Student: The target is a helix-turn-helix domain-containing protein from Enterobacteriaceae: MDWIESDLSRRMTSAEVGQRAGYTRWHLQRLFKQVTGYTLVGYIRGRRMTVASELLRNSSLSIFDIHIQVGYDYGATFCYAFKQYFGMSASAFRNSNSDFSSKLIPPLR

The starting nanobody, numbered sequentially, is: QVQLQESGGGLVQAGGSLRLSCAASGSISRILVAGWYRQAPGKQREFVAISVLDATIYAGSVKGRFTISRDNAKNTVYLQMNSLEPEDTAVYYCNVFSLFGDYWGQGTQVTVSA

Co-folded model of the target and the binder:
């Protein structure tokens, strides 16, 4: 915690102007991981995929509607990410009874 | 679509206090990361404060004077600014990461007169 605060303080100097956003984002992701045990990006991706998997099996929503609800701008991006995460398409997932509990990420607190 | 609305800015004399608020105008999931940034005229936007769950960090120039807090039930983020200095004059922006998006407010002007 101490070194993060020191580095962010130094980021407020004129020498840091061109890289401020990237530097702050890196420290933010480290802080998030320290507090939660997940990277910010990994948590968001895992939670979105977990919610999508729940909607696929517990609702009749279309895959189109699901990708919107879990925060993807494009269906193709969602379908690719889903298949990468679970190893099968969203359609196949909906129609299977396979257990993926080990890949599911619970909500914080 | 979700919009963040900042409020509480204005004109204050040096040594005074202001409390900024930032409320979501739509449905968002739990706030994962909340932050305040500021941009003075002719300068780049700079970090002021960040909150992740119970952990907070501050820019050195505001540490001890500013306090970030949030109310997760109201999806509202606050910045208490005490002992204000003319160098704190800037547009202050709220930033929230939630599960479904990275949101920014439109900014609120804070002006600290000598």
């Amino acid at each position: 915690m101490d070194w993060i605060e020191s580095d962010l303080s130094r980021r407020m100097t004129s020498a840091e102007v061109g890289q401020r956003a990237g530097y702050t984002r890196w420290h933010l992701q480290r802080l998030f991981k320290q507090v939660t045990g997940y990277t910010l990006v990994g948590y968001i991706r895992g939670r979105r995929m977990t919610v999508a998997s729940e909607l696929l099996r517990n609702s009749s929503l279309s895959i189109f509607d699901i990708h919107i609800q879990v925060g993807y701008d494009y269906g193709a991006t969602f379908c690719y990410a889903f298949k990468q995460y679970f190893g099968m398409s969203a359609s196949a997932f909906r129609n299977s009874n396979s257990d993926f509990s080990s890949k599911l990420i619970p909500p914080l607190r | 679509q979700v919009q963040l609305q900042e409020s509480g800015g204005g004109l204050v004399q040096a040594g005074g206090s202001l409390r900024l608020s930032c409320a979501a105008s739509g449905s968002i999931s739990r706030i994962l990361v909340a932050g305040w940034y500021r941009q003075a005229p002719g300068k780049q936007r700079e970090f002021v404060a960040i909150s992740v769950l119970d952990a907070t960090i501050y820019a050195g120039s505001v540490k001890g004077r500013f306090t970030i807090s949030r109310d997760n039930a109201k999806n509202t983020v606050y910045l208490q600014m005490n002992s204000l200095e003319p160098e704190d004059t800037a547009v202050y922006y709220c930033n929230v990461f939630s599960l479904f998006g990275d949101y920014w407010g439109q900014g609120t002007q804070v002006t600290v007169s000598a």

Tutor: The structures here are modeled, so every effect on binding is a prediction, not a measurement.

Student: Is I50->K with T56->P bad news for binding?

Tutor: Yes, predicted binding suffers. In the binder's CDR2, I50 rests against target L28, while T56 has no consistent partner. The variant cannot be placed reliably. Burying a charge or stiffening the loop could be responsible, and the starting sequence remains the working design.

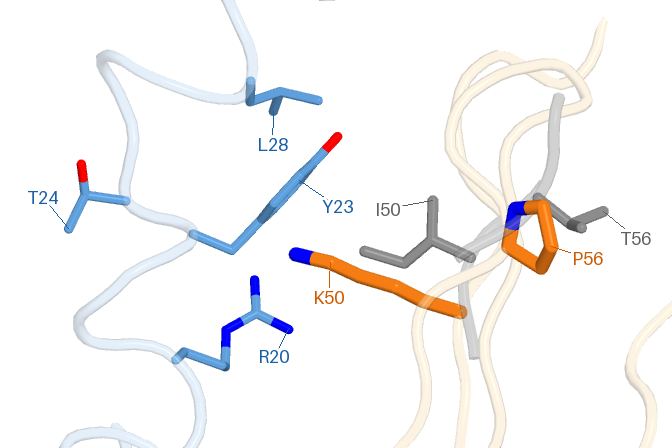
I50->K and T56->P near target Y23, T24 and L28, with old side chains gray, new ones orange and target residues blue. The close-ups each come from a single predicted structure, whose polar contacts are dashed; a bond that most other predictions lack is treated as absent in the text.

Student: In which direction do L32->F and F97->M push binding?

Tutor: Downward, in the prediction. L32 in CDR1 lies against target Y43 and I44, and F97 in CDR3 against target R25, L28 and L40. Both replacements are hydrophobic, yet no dependable binding arrangement emerges, leaving the cause unclear. Neither is kept.

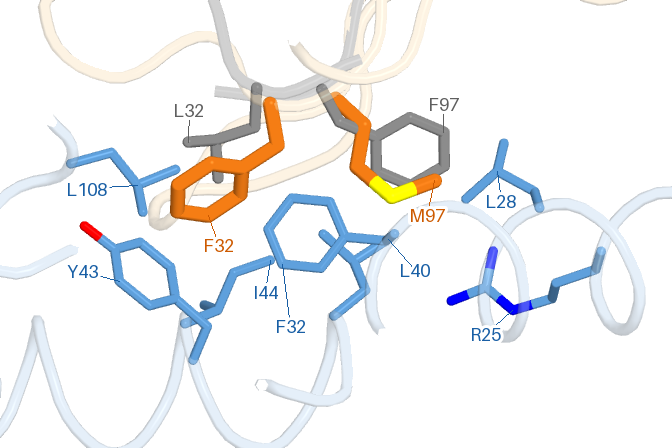
L32->F and F97->M, overlaid on the earlier pose, near target L28, L40, Y43 and I44.

Student: L53->I with Y58->D would impair recognition of the target. True?

Tutor: Not true; predicted recognition stays steady. CDR2 position 53 trades target V35 for L108, one hydrophobic partner for another, and position 58 makes no lasting contact either way. The working design stands.

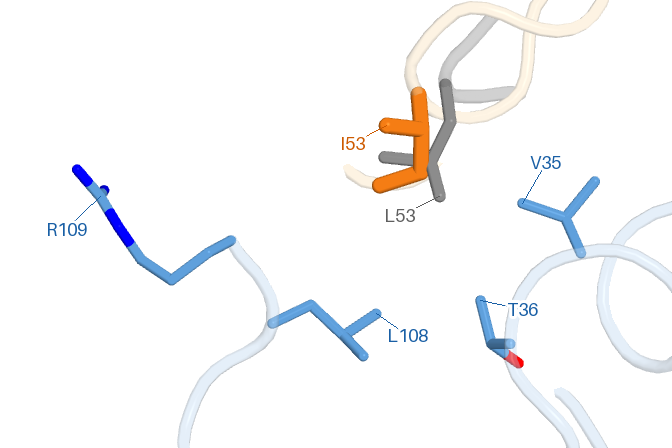
L53->I near target V35 and L108.

Student: Do L32->W and S98->T make the association less stable?

Tutor: No, modeled stability is about the same. The binder shifts, and the bulky tryptophan meets target L108 instead of Y43 and I44. Position 98 stops grazing target I44, which binder L99 also leaves. The new contact may offset those losses, but neither replacement stays.

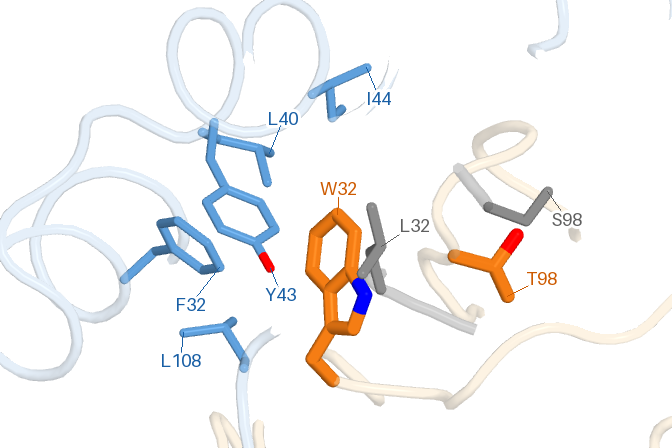
L32->W and S98->T near target Y43, I44 and L108.

Student: Do L99->I and D102->E make a better or a worse binder?

Tutor: A far better one, by prediction. In CDR3, position 99 gives up packing against target I44 and R47 but retains its backbone hydrogen bond to R48. Position 102, previously unengaged, forms a salt bridge with target R25, plausibly helped by glutamate's reach. The binder also resettles, bringing its F47, A55 and I57 against target T24, L31 and H27, respectively. Credit cannot be divided, and both replacements enter the working design.

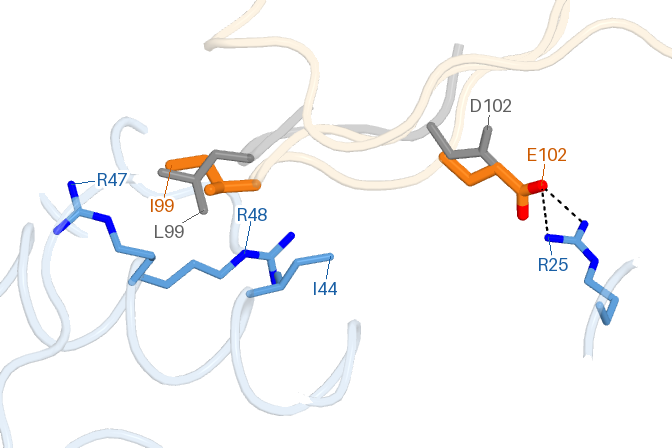
L99->I and D102->E near target R25, I44, R47 and R48.

Student: Are V33->F and L53->V bad news?

Tutor: Yes, computed binding weakens. In CDR1, phenylalanine touches the same target residues as valine: L28, F32 and L40. V53 adds target F32 to V35. But the binder moves, gaining contacts through I99 while its F47, V52 and I57 lose theirs with target T24, V35 and H27. Perhaps the larger ring forces that move. Both are dropped.

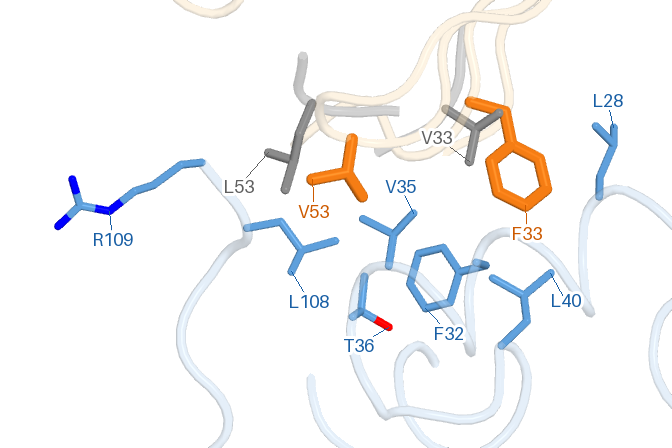
V33->F and L53->V near target L28, F32, V35 and L40.

Student: Which way do V33->K and S98->L push binding?

Tutor: Sharply downward, the model says, with no trustworthy placement. Lysine puts a charge where valine meets hydrophobic target L28, F32 and L40, a likely penalty. Leucine may also crowd a spot where serine only brushes target I44. The working design is unchanged.

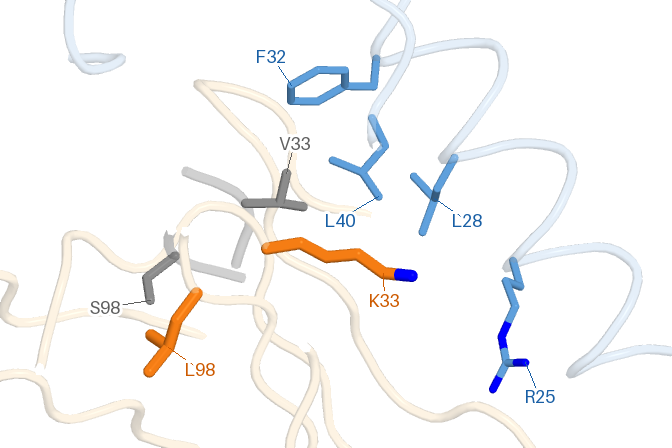
V33->K and S98->L near target L28, F32 and L40.

Student: I57->E with F100->L would impair recognition. True?

Tutor: Not true; predicted recognition improves. In CDR2, E57 preserves isoleucine's packing against target H27 and L31, adding a hydrogen bond to H27 and a salt bridge with target R30. An acid seems suited to this polar edge. In CDR3, L100 holds target V70 but loses G71 and a backbone hydrogen bond to R48. Binder I50 and F97 also gain target L31 and W3, respectively. The pair is adopted, with individual contributions unknown.

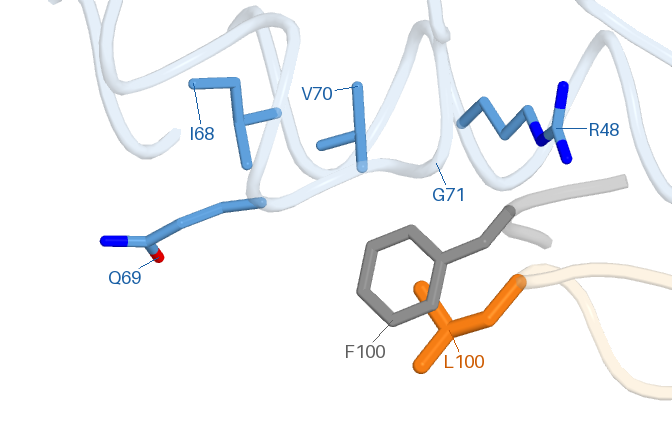
F100->L near target R48, V70 and G71.

Student: Do L53->A and E102->D destabilize the association?

Tutor: Yes, it is expected to be less stable. Leucine reaches target V35 and L108, whereas alanine only skims V35. The shorter acid at 102 still touches target W3 but loses the R25 salt bridge here, and binder F47 leaves target T24. Neither is retained.

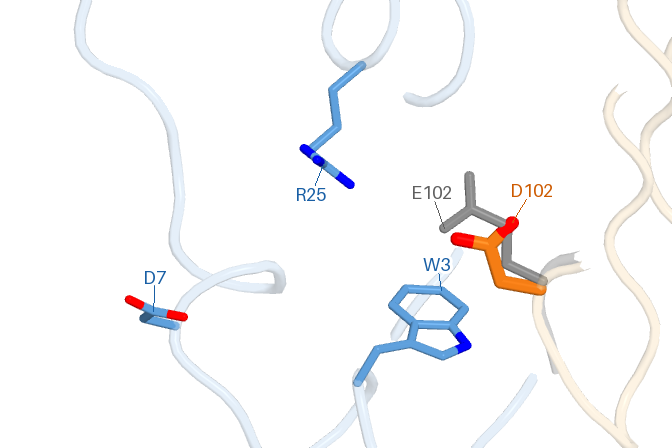
E102->D near target W3 and R25.

Student: Is the binder better or worse with D54->S and E102->D?

Tutor: Worse, as modeled. CDR2 position 54 has no regular partner before or after. The bridge to target R25 disappears again, along with binder F47's contact with target T24 and binder E57's hydrogen bond to target H27. The working design keeps D54 and E102.

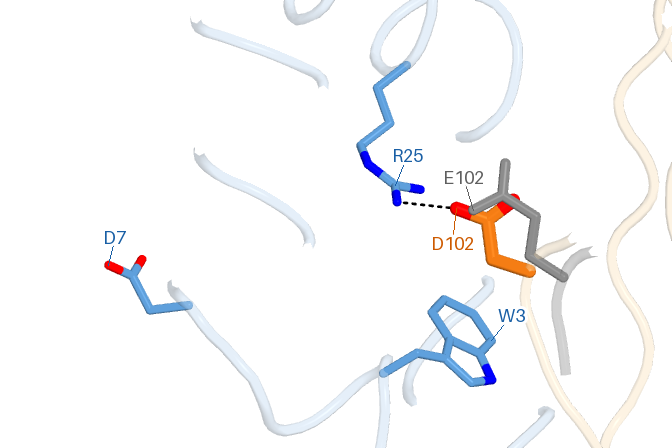
E102->D beside target W3, D7 and R25.

Student: Is L53->A with D54->S bad news?

Tutor: No, the prediction is neutral, and they are not adopted. A53 loses target L108 and only grazes V35, and both new residues brush target R109. Elsewhere, gains at target Y23 and L108 accompany losses at T24, L31 and R109. Since this pair is tolerated, E102->D probably explains the previous two setbacks, in this sequence background.

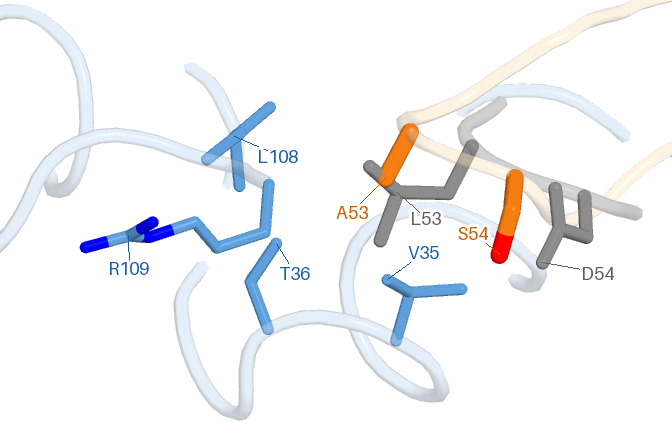
L53->A and D54->S near target V35, L108 and R109.

Student: In which direction do F97->I and E102->D move binding?

Tutor: Upward, by prediction. I97 contacts target W3, L28 and L40, just as phenylalanine does, and this time D102 retains both W3 and the R25 salt bridge. The unchanged partners don't explain the gain, though a smaller residue at 97 may let the shorter acid approach. Both join the working design.

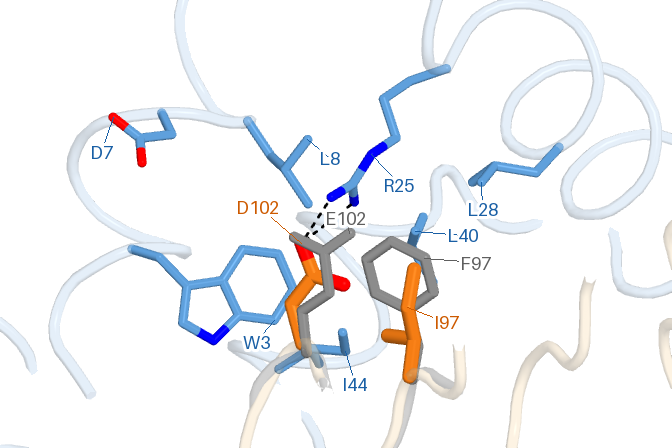
F97->I and E102->D near target W3, R25, L28 and L40.

Student: I50->R with I99->F would impair recognition. True?

Tutor: True, severely, in the model. Position 50 loses target H27 and brings a charge against L28 and L31. Position 99 keeps its backbone hydrogen bond but exchanges packing on target R47 for I44, R48 and V70. Binder D102 loses its salt bridge. The charge at 50 is suspect, as in the first round, though the ring may contribute. Both are discarded.

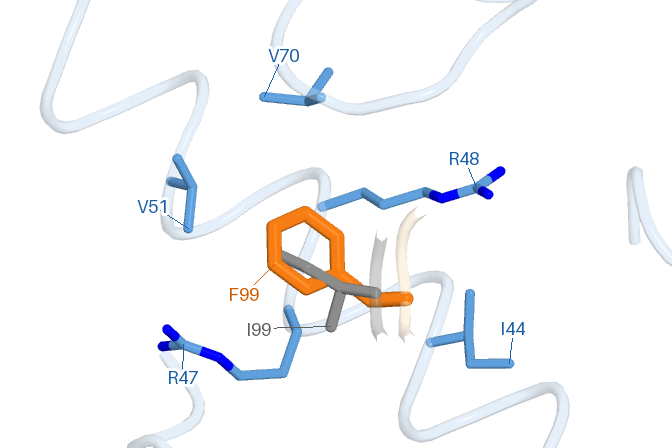
I99->F near target I44, R47, R48 and V70.

Student: Do V33->K and L53->D make the association less stable?

Tutor: Yes, much less, according to the prediction, and no reliable complex forms. V33 faces target L28 and F32, and L53 faces target V35 and L108. These hydrophobic surfaces offer little to compensate for stripping water from a charge. The working design stays.

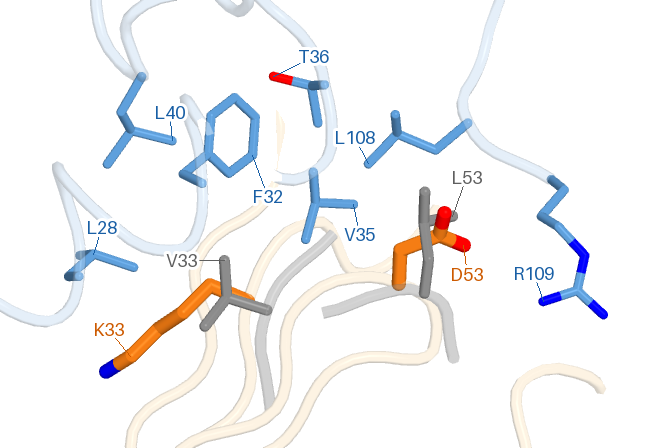
V33->K and L53->D near target L28, F32, V35 and L108.

Student: Do I50->L and L100->F give a better or a worse binder?

Tutor: A worse one, as computed. L50 keeps target H27, L28 and L31, F100 adds target G71 to V70, and binder I99 gains target I44. These contacts don't account for the decline; side-chain shape may matter. Neither goes forward.

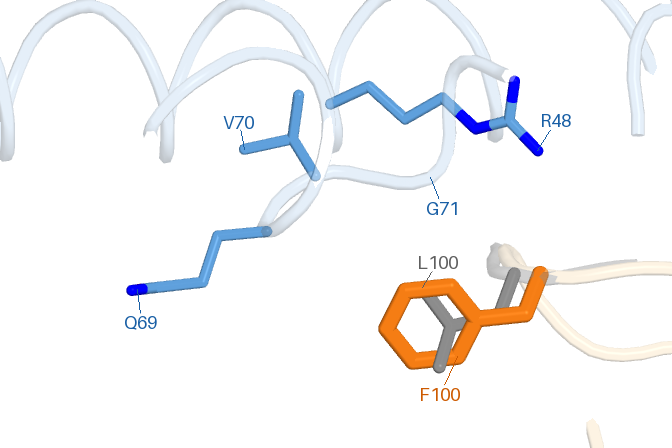
L100->F near target V70 and G71.

Student: Are L53->W and I97->H bad news?

Tutor: Yes, predicted binding suffers badly. Tryptophan adds target T36 and R109 to V35 and L108. Histidine, however, keeps only target L40, losing W3 and L28, and binder D102 also loses W3. A polar ring probably suits that hydrophobic patch poorly, although tryptophan could share the blame. Both are rejected.

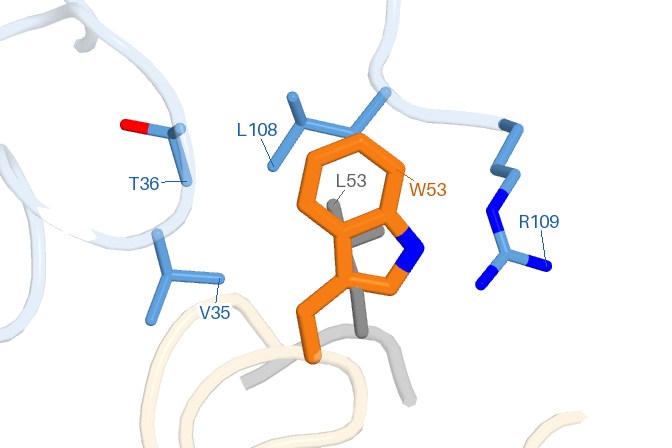
L53->W near target V35, T36, L108 and R109.

Student: Which design comes out best overall?

Tutor: The one from round twelve, predicted to bind far better than the start. It carries I57->E, F97->I, L99->I and F100->L, with position 102 back at aspartate: QVQLQESGGGLVQAGGSLRLSCAASGSISRILVAGWYRQAPGKQREFVAISVLDATEYAGSVKGRFTISRDNAKNTVYLQMNSLEPEDTAVYYCNVISILGDYWGQGTQVTVSA

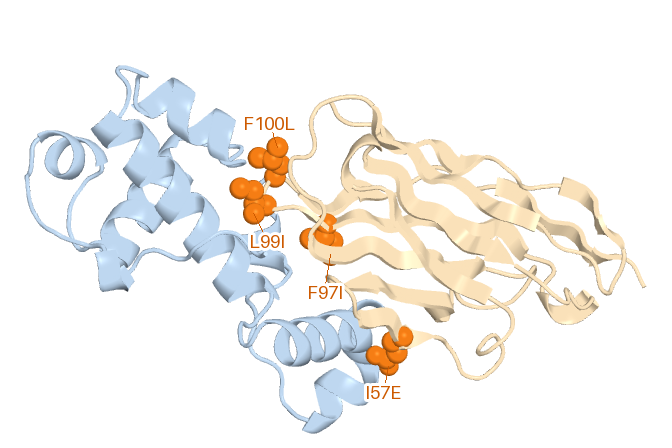
The final complex, with the target pale blue, the binder pale orange and side chains differing from the start as orange spheres.

Student: What does this target want from a binder?

Tutor: The predictions favor aliphatic side chains at binder positions 33, 50, 52 and 97, covering target W3, L28, L31, F32, V35 and L40. Binder L32 meets target Y43 and I44, while I99 and L100 engage target R47, the backbone hydrogen bond to R48, and V70. At the edges, they favor acids: E57 for target R30, and position 102 for target R25, where the preferred length seems to depend on residue 97.

Position 53 tolerates alanine or isoleucine. With the caution that replacements come in pairs, the predictions argue against charges at 33, 50 and 53, histidine at 97, and added aromatic bulk at 33, 99 or 100.